The target is ethanolamine kinase from Percomorphaceae, possibly a single domain of it.

Target sequence: MLIDFEYSSYNYRGFDFGNHFCEWMYDYTYNQWPFYKATQKNYPTREQQLHFIRTYLAQQRGHSDMSKDQTQEEEAMIIEANRYALASHFLWGLWSIIQAKISKIEFGYMDYAQCRFDGYLKLKKAFS

Starting antibody Fv, numbered sequentially along each chain: VH: EVQLVESGGGLVQPGGSLRLSCAASGFILAMYYIHWVRQAPGKGLEWVASILYLKGETYYADSVKGRFTISADTSKNTAYLQMNSLRAEDTAVYYCAREDGLRPPYRLIAYWGQGTLVTVSS VL: DIQMTQSPSSLSASVGDRVTITCRASQSVGDNVAWYQQKPGKAPKLLIYSAYILQSGVPSRFSGSRSGTDFTLTISSLQPEDFATYYCQQSRTNPWTFGQGTKVEIK

In silico complex, binder last:
């Protein structure tokens, strides 16, 4: 089964936020095998996610909108971003399995795939 | 489309100060690593500083640490390099650059501005 | 700091020639090496990242390879637009460092 990574790019806002939040956990400059280091507690807190989202909205609009509608929008965007963080874990886990077969790059692709799938399960459990 | 436009370069005396700007368009600057890379006349490239605004990360080359400060104004989608205590060896074209940021585990500088010249001379 | 040493410093070549530029890291950088092309008065342009991977929009005549701490940029058939200066860069360890450059000139 071939994963279409171009399809994942259609979802620009929700996936971009979710993927960004996941990336807070990973250091790809780690100089020992598997050449990444995961720190699960670095996933952004709700407060950090709100700051991220408010910065985005302010930049898109040139100012903060303090209406009830913006507060509801922020909450919806947090939910959306965290749902797409699940998609991010799954997508990059599958990508990493494929890379383990075809890539020449010195990187622990199977270890990373398991790490991303474990992140998926942990985040999904936190939803409920 | 991604664009980076540097400004604020010029002639400054040794010991002086200058602030460079990097205006970004086509993406949200706060979400990506932004780098300053310089090139002295006739010389190679030297990394200077980096910022990832929303993660609160800044990094500096030893040659500029304590003298230069990288920052961002998210309302203007602009990064800055405040350069203090300038020296003749700081003379260079200063490039603003963005990482691709979309593919773990790859860290690469995919987007570059056209640069702004800083000359430190009396 | 990791030193990236390029060889040669310059070379002269004709259109159609196969050109090889090498870069040696002073210590292990894994595959975290990029290659850039720079023309006079212009910003660097990314060609190759992760030692091997061709950047989108870059012609397939460019390729990268690695043997230990030795990295190679190859242009299989030099074109008129390829006369430029080429830089390698490691991104494994801060500070990120660049090679000193290789100028490719028309013979």
């Amino acid at each position: 089964m071939l994963i279409d990574f171009e399809y994942s790019s259609y979802n620009y806002r929700g996936f971009d936020f979710g993927n960004h939040f996941c990336e807070w956990m990973y250091d790809y400059t780690y100089n020992q095998w598997p050449f990444y280091k995961a720190t699960q507690k670095n996933y952004p807190t709700r407060e950090q996610q709100l700051h991220f989202i408010r910065t985005y909205l302010a930049q898109q609009r040139g100012h903060s909108d303090m209406s009830k509608d913006q507060t509801q929008e922020e909450e919806a965007m947090i939910i959306e971003a965290n749902r797409y963080a699940l998609a991010s874990h799954f997508l990059w886990g599958l990508w990493s399995i494929i890379q383990a077969k075809i890539s020449k790059i010195e990187f622990g692709y199977m270890d990373y795939a398991q790490c991303r799938f474990d992140g998926y399960l942990k985040l999904k459990k936190a939803f409920s | 489309e991604v664009q980076l436009v540097e400004s604020g370069g010029g002639l400054v005396q040794p010991g002086g100060s200058l602030r460079l700007s990097c205006a970004a368009s086509g993406f949200i600057l706060a979400m990506y690593y932004i780098h300053w890379v310089r090139q002295a006349p006739g010389k190679g490239l030297e990394w200077v500083a980096s910022i990832l605004y929303l993660k609160g990360e800044t990094y500096y080359a030893d040659s500029v640490k304590g003298r230069f400060t990288i920052s961002a104004d998210t309302s203007k989608n602009t990064a800055y390099l405040q350069m203090n205590s300038l020296r003749a060896e700081d003379t260079a074209v200063y490039y603003c650059a963005r990482e691709d940021g979309l593919r773990p585990p790859y860290r690469l500088i995919a987007y570059w501005g056209q640069g702004t010249l800083v000359t430190v001379s009396s | 700091d990791i030193q990236m040493t390029q060889s040669p410093s310059s070379l002269s070549a004709s259109v159609g020639d196969r050109v090889t530029i090498t870069c040696r890291a002073s210590q292990s950088v894994g595959d975290n090496v990029a290659w850039y092309q720079q023309k006079p008065g212009k910003a660097p342009k990314l060609l190759i990242y992760s030692a091997y991977i061709l950047q989108s929009g870059v012609p397939s005549r460019f390729s990268g390879s690695r043997s230990g701490t030795d990295f190679t940029l190859t242009i299989s058939s030099l074109q008129p637009e390829d006369f430029a200066t080429y830089y390698c860069q490691q991104s494994r360890t801060n500070p990120w460092t660049f090679g000193q450059g290789t100028k490719v000139e028309i013979k």

Every structure and outcome here is a computed prediction, with no experimental confirmation.

## Round 1: I28T/R92H

Heavy-chain I28T changes a residue lying against target Y56 and Q59. Light-chain R92H replaces an arginine that touches target N31 and F35 and hydrogen-bonds to the Y30 backbone.

Here is the call: predicted binding is about flat. The threonine keeps Y56 and hydrogen-bonds to Q59, while the histidine keeps only N31, so gains may offset losses. The starting design remains the incumbent, the best so far and the base for new mutations.

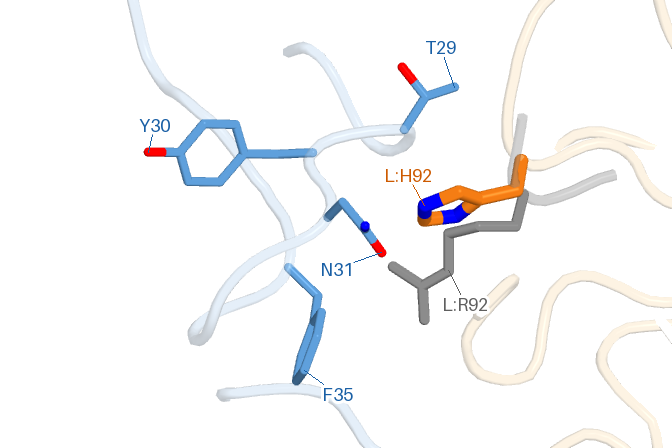
Light-chain R92H near target Y30, N31 and F35, with the old side chain gray, the new one orange and the target blue. In every panel, a dashed line is a polar contact in that particular model; the text counts only contacts that most of the models share.

## Round 2: P104F/D31L

Heavy-chain P104F replaces a proline nestled against target Y28, W92 and Y112. Light-chain D31L replaces an aspartate that touches target I105 and hydrogen-bonds to the E106 backbone.

Swapping these in is predicted to leave a far weaker binder. No reliable complex emerges, so contacts cannot explain the loss.

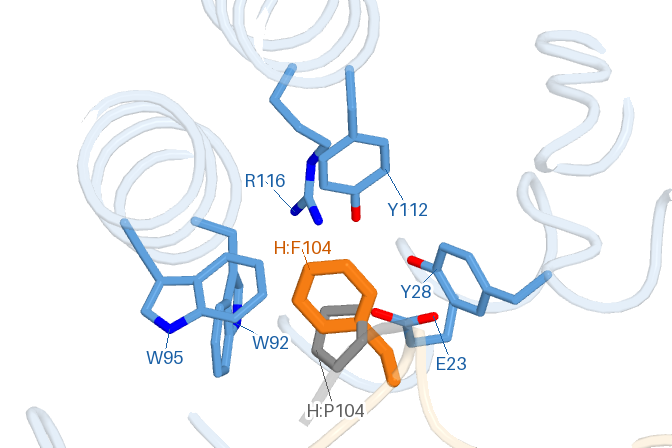
Heavy-chain P104F near target Y28, W92 and Y112.

## Round 3: L54I/D31L

Light-chain D31L returns with heavy-chain L54I, where the leucine rests on target H51 and F52.

Following these mutations, the antibody is expected to bind more weakly. Its placement is uncertain. Leucine cannot reproduce the light-chain aspartate's hydrogen bond, a possible cost in both rounds, though D31L is never tested alone.

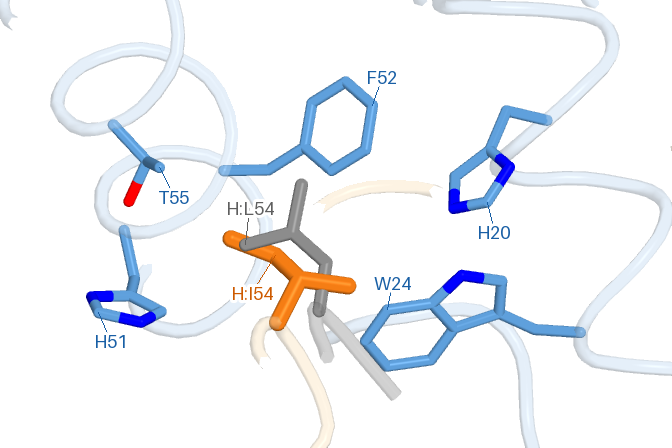
Heavy-chain L54I near target H51 and F52.

## Round 4: Y106H/R107N

Heavy-chain Y106H/R107N alters CDR-H3. The tyrosine contacts target W95 and I105 and hydrogen-bonds to Y109, while the arginine grazes target T29.

The thing to know is that this pair weakens the predicted interaction. The new arrangement is unresolved, but histidine may be too small to cover the tyrosine's partners.

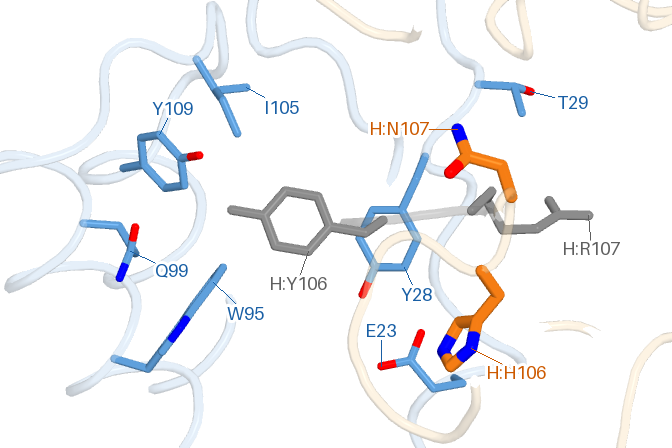
Heavy-chain Y106H/R107N, overlaid on the earlier pose, near target T29, W95 and Y109.

## Round 5: L54Y/P105M

Heavy-chain L54Y/P105M replaces the leucine on target H51 and F52 and a proline against target Y28, W95 and F107.

The modelled complex is now far more stable, and this design becomes the incumbent. The tyrosine meets target H20, W24 and F52, while the methionine keeps the proline's partners and adds target Y112. Both plausibly fill aromatic surroundings better, though their contributions cannot be separated.

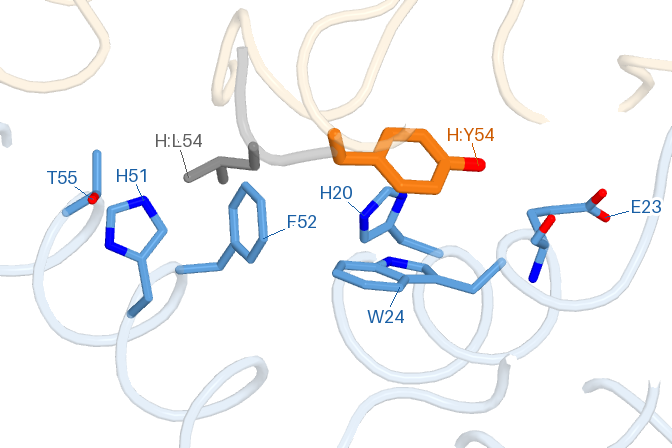
Heavy-chain L54Y near target H20, W24 and F52.

## Round 6: Y54W/R92H

Heavy-chain Y54W enlarges the ring touching target H20, W24 and F52. Light-chain R92H replaces an arginine now hydrogen-bonded to target N31.

Applied to the incumbent, the pair strongly disfavors predicted binding. The tryptophan loses F52, the histidine touches N31, and heavy-chain K55 loses its hydrogen bond to the target's Y26 backbone. R92H was tolerated in round 1's pairing, so suspicion falls on the bulkier ring.

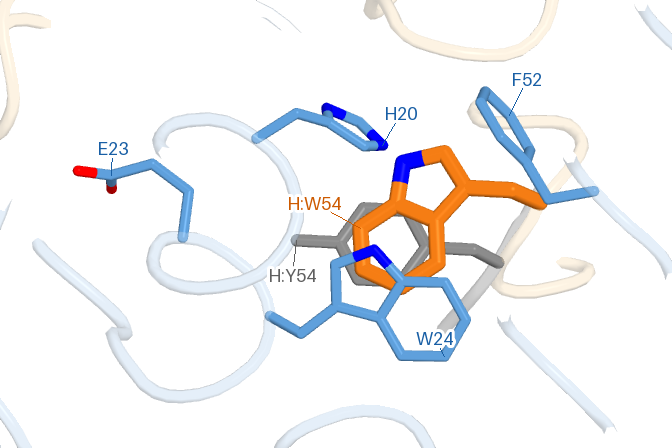
Heavy-chain Y54W near target H20, W24 and F52.

## Round 7: D100N/T93A

Heavy-chain D100N neutralizes an aspartate close to the similarly charged target E6. Light-chain T93A trims a threonine that brushes target N31.

The call this time: computed binding is sharply down. The asparagine only skims target D4, the alanine has no lasting contact, and heavy-chain Y32 loses its hydrogen bond to E6. The aspartate may help shape its loop despite the apparent repulsion.

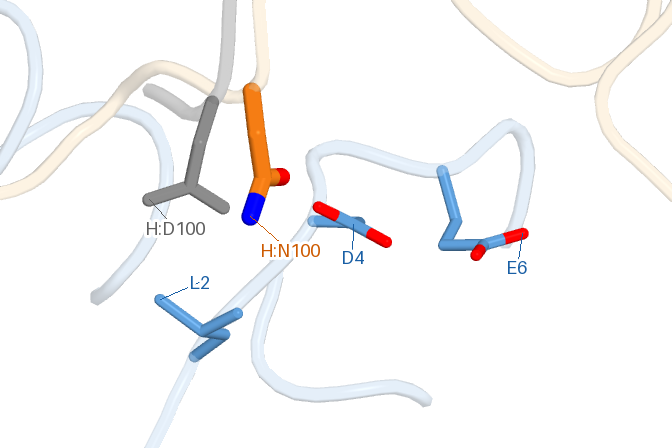
Heavy-chain D100N near target D4 and E6.

## Round 8: Y54K/K55R

Heavy-chain Y54K/K55R replaces the tyrosine on target H20, W24 and F52, plus a lysine that touches target W24 and hydrogen-bonds to the Y26 backbone.

The swap is expected to leave a much weaker binder. Its position on the target is unclear, but a charged lysine probably substitutes poorly for a ring among aromatics.

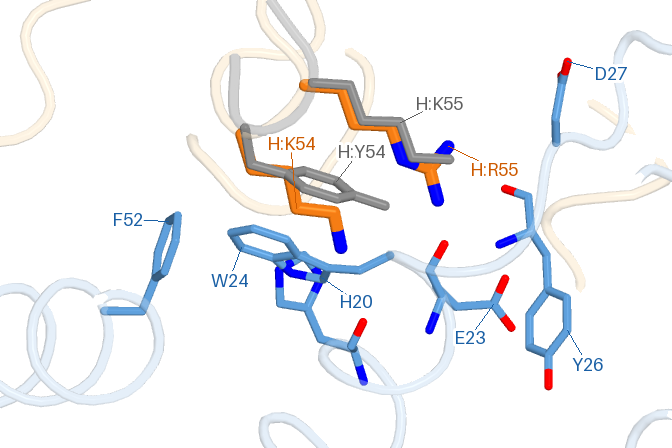
Heavy-chain Y54K/K55R, overlaid on the earlier pose, near target W24, Y26 and F52.

## Round 9: I28V/Y32R

Heavy-chain I28V/Y32R shortens an isoleucine now against target F17 and Y56 and replaces a tyrosine hydrogen-bonded to target E6.

With these mutations, the antibody is predicted to bind far more weakly. The valine only grazes Y56 and the arginine finds no steady partner, so CDR-H1 appears to loosen at both sites.

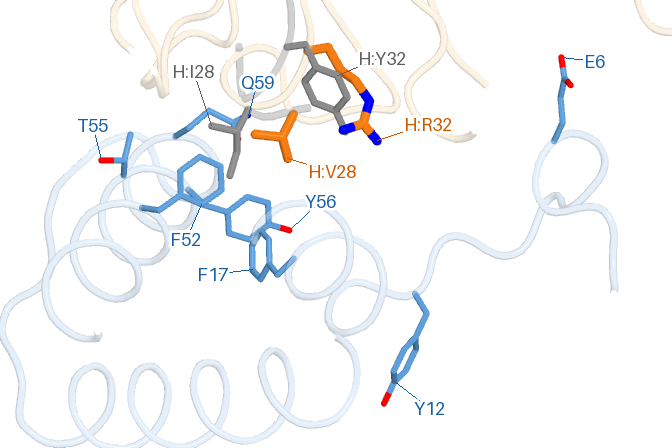
Heavy-chain I28V/Y32R near target E6, F17 and Y56.

## Round 10: R103F/P104R

Heavy-chain R103F/P104R changes an arginine lying on target W92 and a proline now against target E23 and Y28.

What matters about this pair is that it strengthens the modelled interaction, giving a new incumbent. The phenylalanine reaches target L2, W92 and W95, a hydrophobic patch that likely prefers a ring to a charge. The new arginine keeps the proline's partners and may suit acidic E23. Either mutation could be responsible.

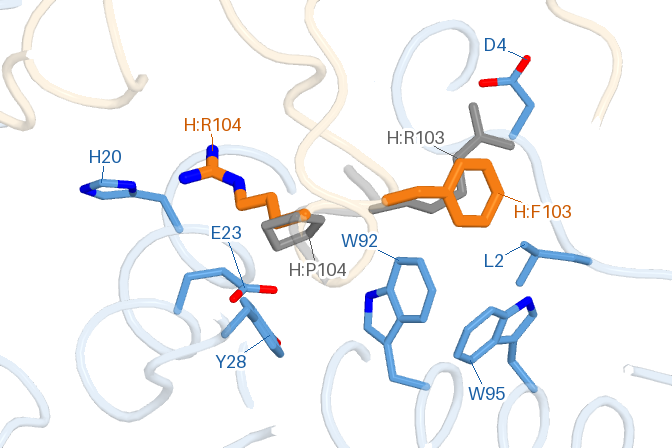
Heavy-chain R103F/P104R near target L2, E23, Y28, W92 and W95.

## Round 11: I28L/G30I

Heavy-chain I28L reshapes the side chain on target F17 and Y56. Light-chain G30I builds out a glycine that scarcely reaches target E106.

Afterward, the predicted complex is less stable. The new isoleucine contacts target F35 and E106, but the leucine loses F17, and heavy-chain R98 loses its salt bridge to target E6. Those losses may outweigh the added packing.

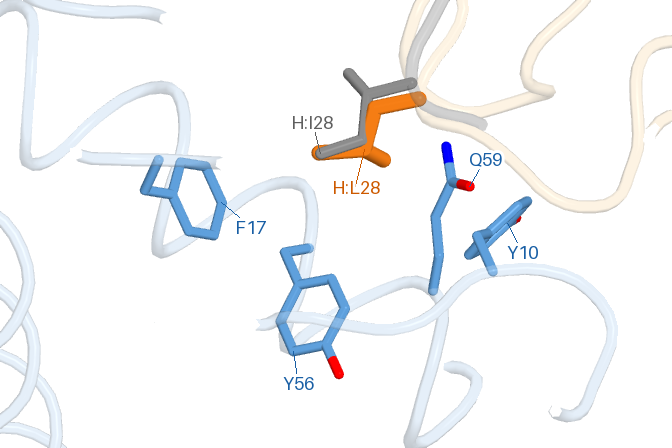
Heavy-chain I28L near target F17 and Y56.

## Round 12: R104L/R92Q

Heavy-chain R104L removes the arginine on target E23 and Y28, and light-chain R92Q the one on target N31 and F35.

On the incumbent, these mutations heavily disfavor computed binding. The model settles on no dependable arrangement, leaving the cause open, though losing positive charge beside E23 could contribute.

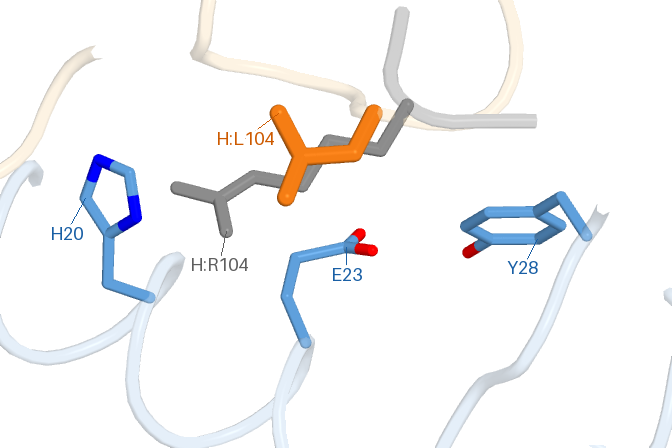
Heavy-chain R104L near target E23 and Y28.

## Round 13: L102E/L108P

Heavy-chain L102E/L108P replaces two leucines. The first sits against target D4, F5 and W92, and the second has no steady target contact.

Here the prediction is that binding is far down. The glutamate merely brushes target N19 and W92. Its charge probably suits neither the aromatics nor D4, and the proline, still out of contact, may distort the loop.

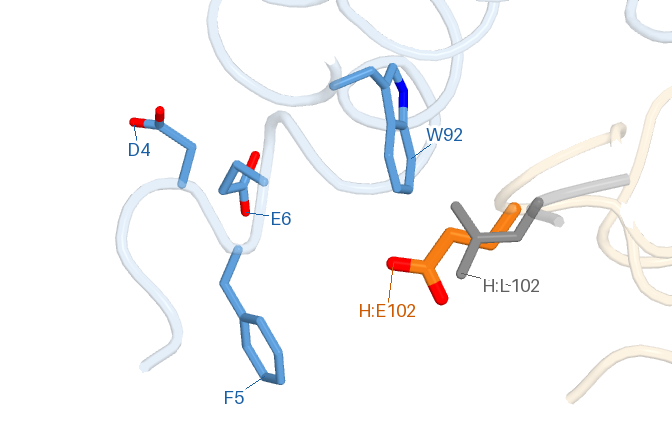
Heavy-chain L102E near target D4, F5 and W92.

## Round 14: D100S/G30I

Heavy-chain D100S removes the negative charge near target E6, while light-chain G30I again replaces the glycine beside target E106.

Swapping in this pair leaves a much weaker predicted binder. The serine hydrogen-bonds to E6 and the isoleucine meets target F35 and E106, but the antibody shifts, separating heavy-chain A30 from target F52 and heavy-chain L102 from target W92. Local gains seem to cost the overall fit.

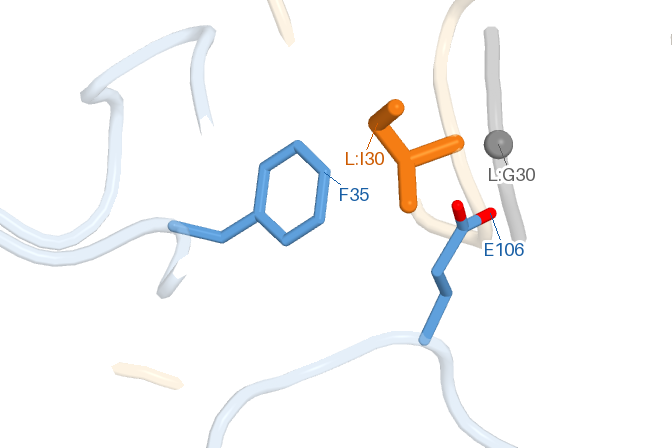
Light-chain G30I near target F35 and E106.

## Round 15: L52I/P95S

Heavy-chain L52I and light-chain P95S change residues with no consistent target contact.

Following them, the antibody is expected to bind about as strongly as before, and the incumbent stays. Neither new residue engages the target, which may explain the tolerance.

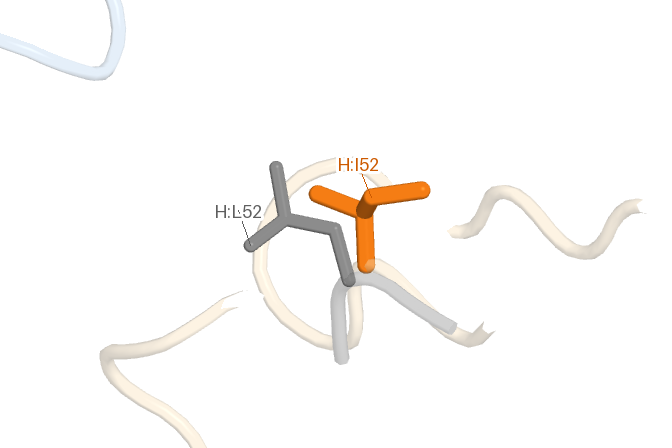
Heavy-chain L52I, with no target residue close enough to draw.

## Round 16: L102Y/R92V

Heavy-chain L102Y replaces the leucine on target D4, F5 and W92. Light-chain R92V replaces the arginine on target N31 and F35.

The point to note is that the pair greatly weakens the computed interaction. Tyrosine may be too bulky here, but there is no trustworthy structure to assign blame from.

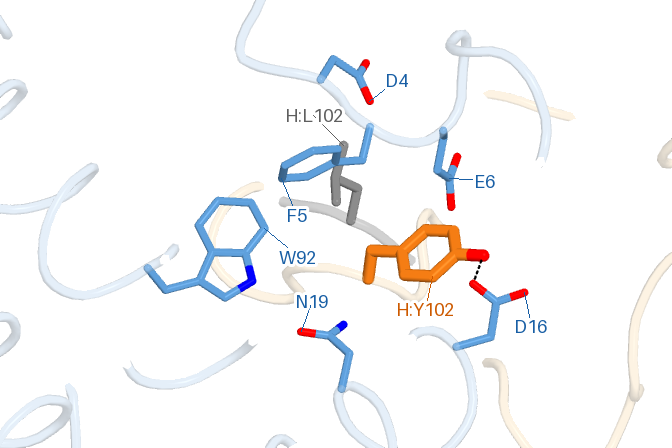
Heavy-chain L102Y near target D4, F5 and W92.

## Round 17: G30P/Y52F

Light-chain G30P/Y52F changes the glycine skimming target E106 and a tyrosine resting on target K104.

Following these mutations, the modelled complex is far less stable. The proline touches E106 and the phenylalanine keeps K104, so local contacts do not explain the drop. Proline may strain the loop, or the missing hydroxyl may matter.

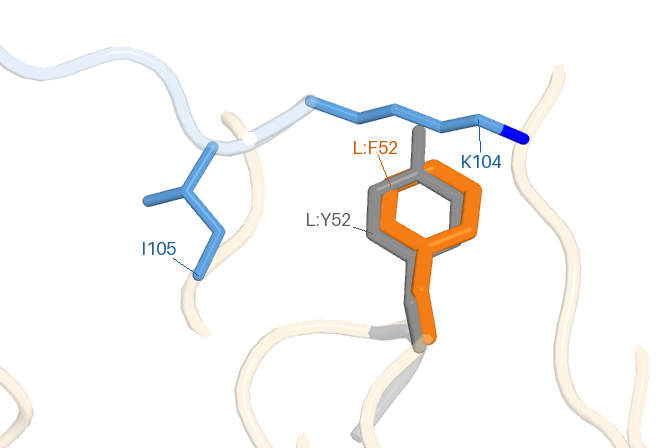
Light-chain Y52F near target K104 and I105.

## What the predictions favor

The best design carries heavy-chain L54Y/R103F/P104R/P105M, from rounds 5 and 10. It has a confidently modelled interface and is predicted to bind far better than the start.

Final sequence: VH: EVQLVESGGGLVQPGGSLRLSCAASGFILAMYYIHWVRQAPGKGLEWVASILYYKGETYYADSVKGRFTISADTSKNTAYLQMNSLRAEDTAVYYCAREDGLFRMYRLIAYWGQGTLVTVSS VL: DIQMTQSPSSLSASVGDRVTITCRASQSVGDNVAWYQQKPGKAPKLLIYSAYILQSGVPSRFSGSRSGTDFTLTISSLQPEDFATYYCQQSRTNPWTFGQGTKVEIK

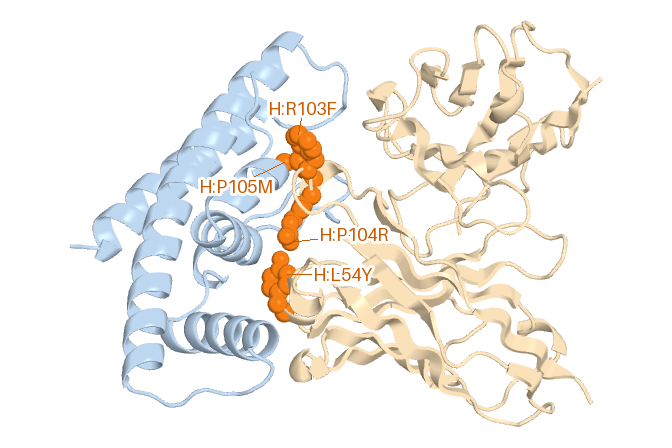
The final complex, with the target pale blue, the binder pale orange and side chains that differ from the start as orange spheres.

The predictions favor a hydrophobic CDR-H3 around target W92 and W95: leucine at heavy-chain 102, phenylalanine at 103, methionine at 105, and tyrosine at 106, which also hydrogen-bonds to target Y109. Arginine fits at heavy-chain 104, beside target E23.

A second aromatic surface, target F17, H20, W24, F52 and Y56, favors tyrosine at heavy-chain 54, alongside heavy-chain I28 and M31. Polar contacts complete the fit. Heavy-chain K55 hydrogen-bonds to the target backbone, while heavy-chain R98 and light-chain R66 form salt bridges with target E6 and E106, respectively.

Because mutations come in pairs, the warnings are tentative. The predictions disfavor isoleucine, tryptophan or lysine at heavy-chain 54, glutamate or tyrosine at 102, and phenylalanine or leucine at 104. They also argue for keeping light-chain G30 and D31, as well as heavy-chain D100, even though its charge looks misplaced beside target E6.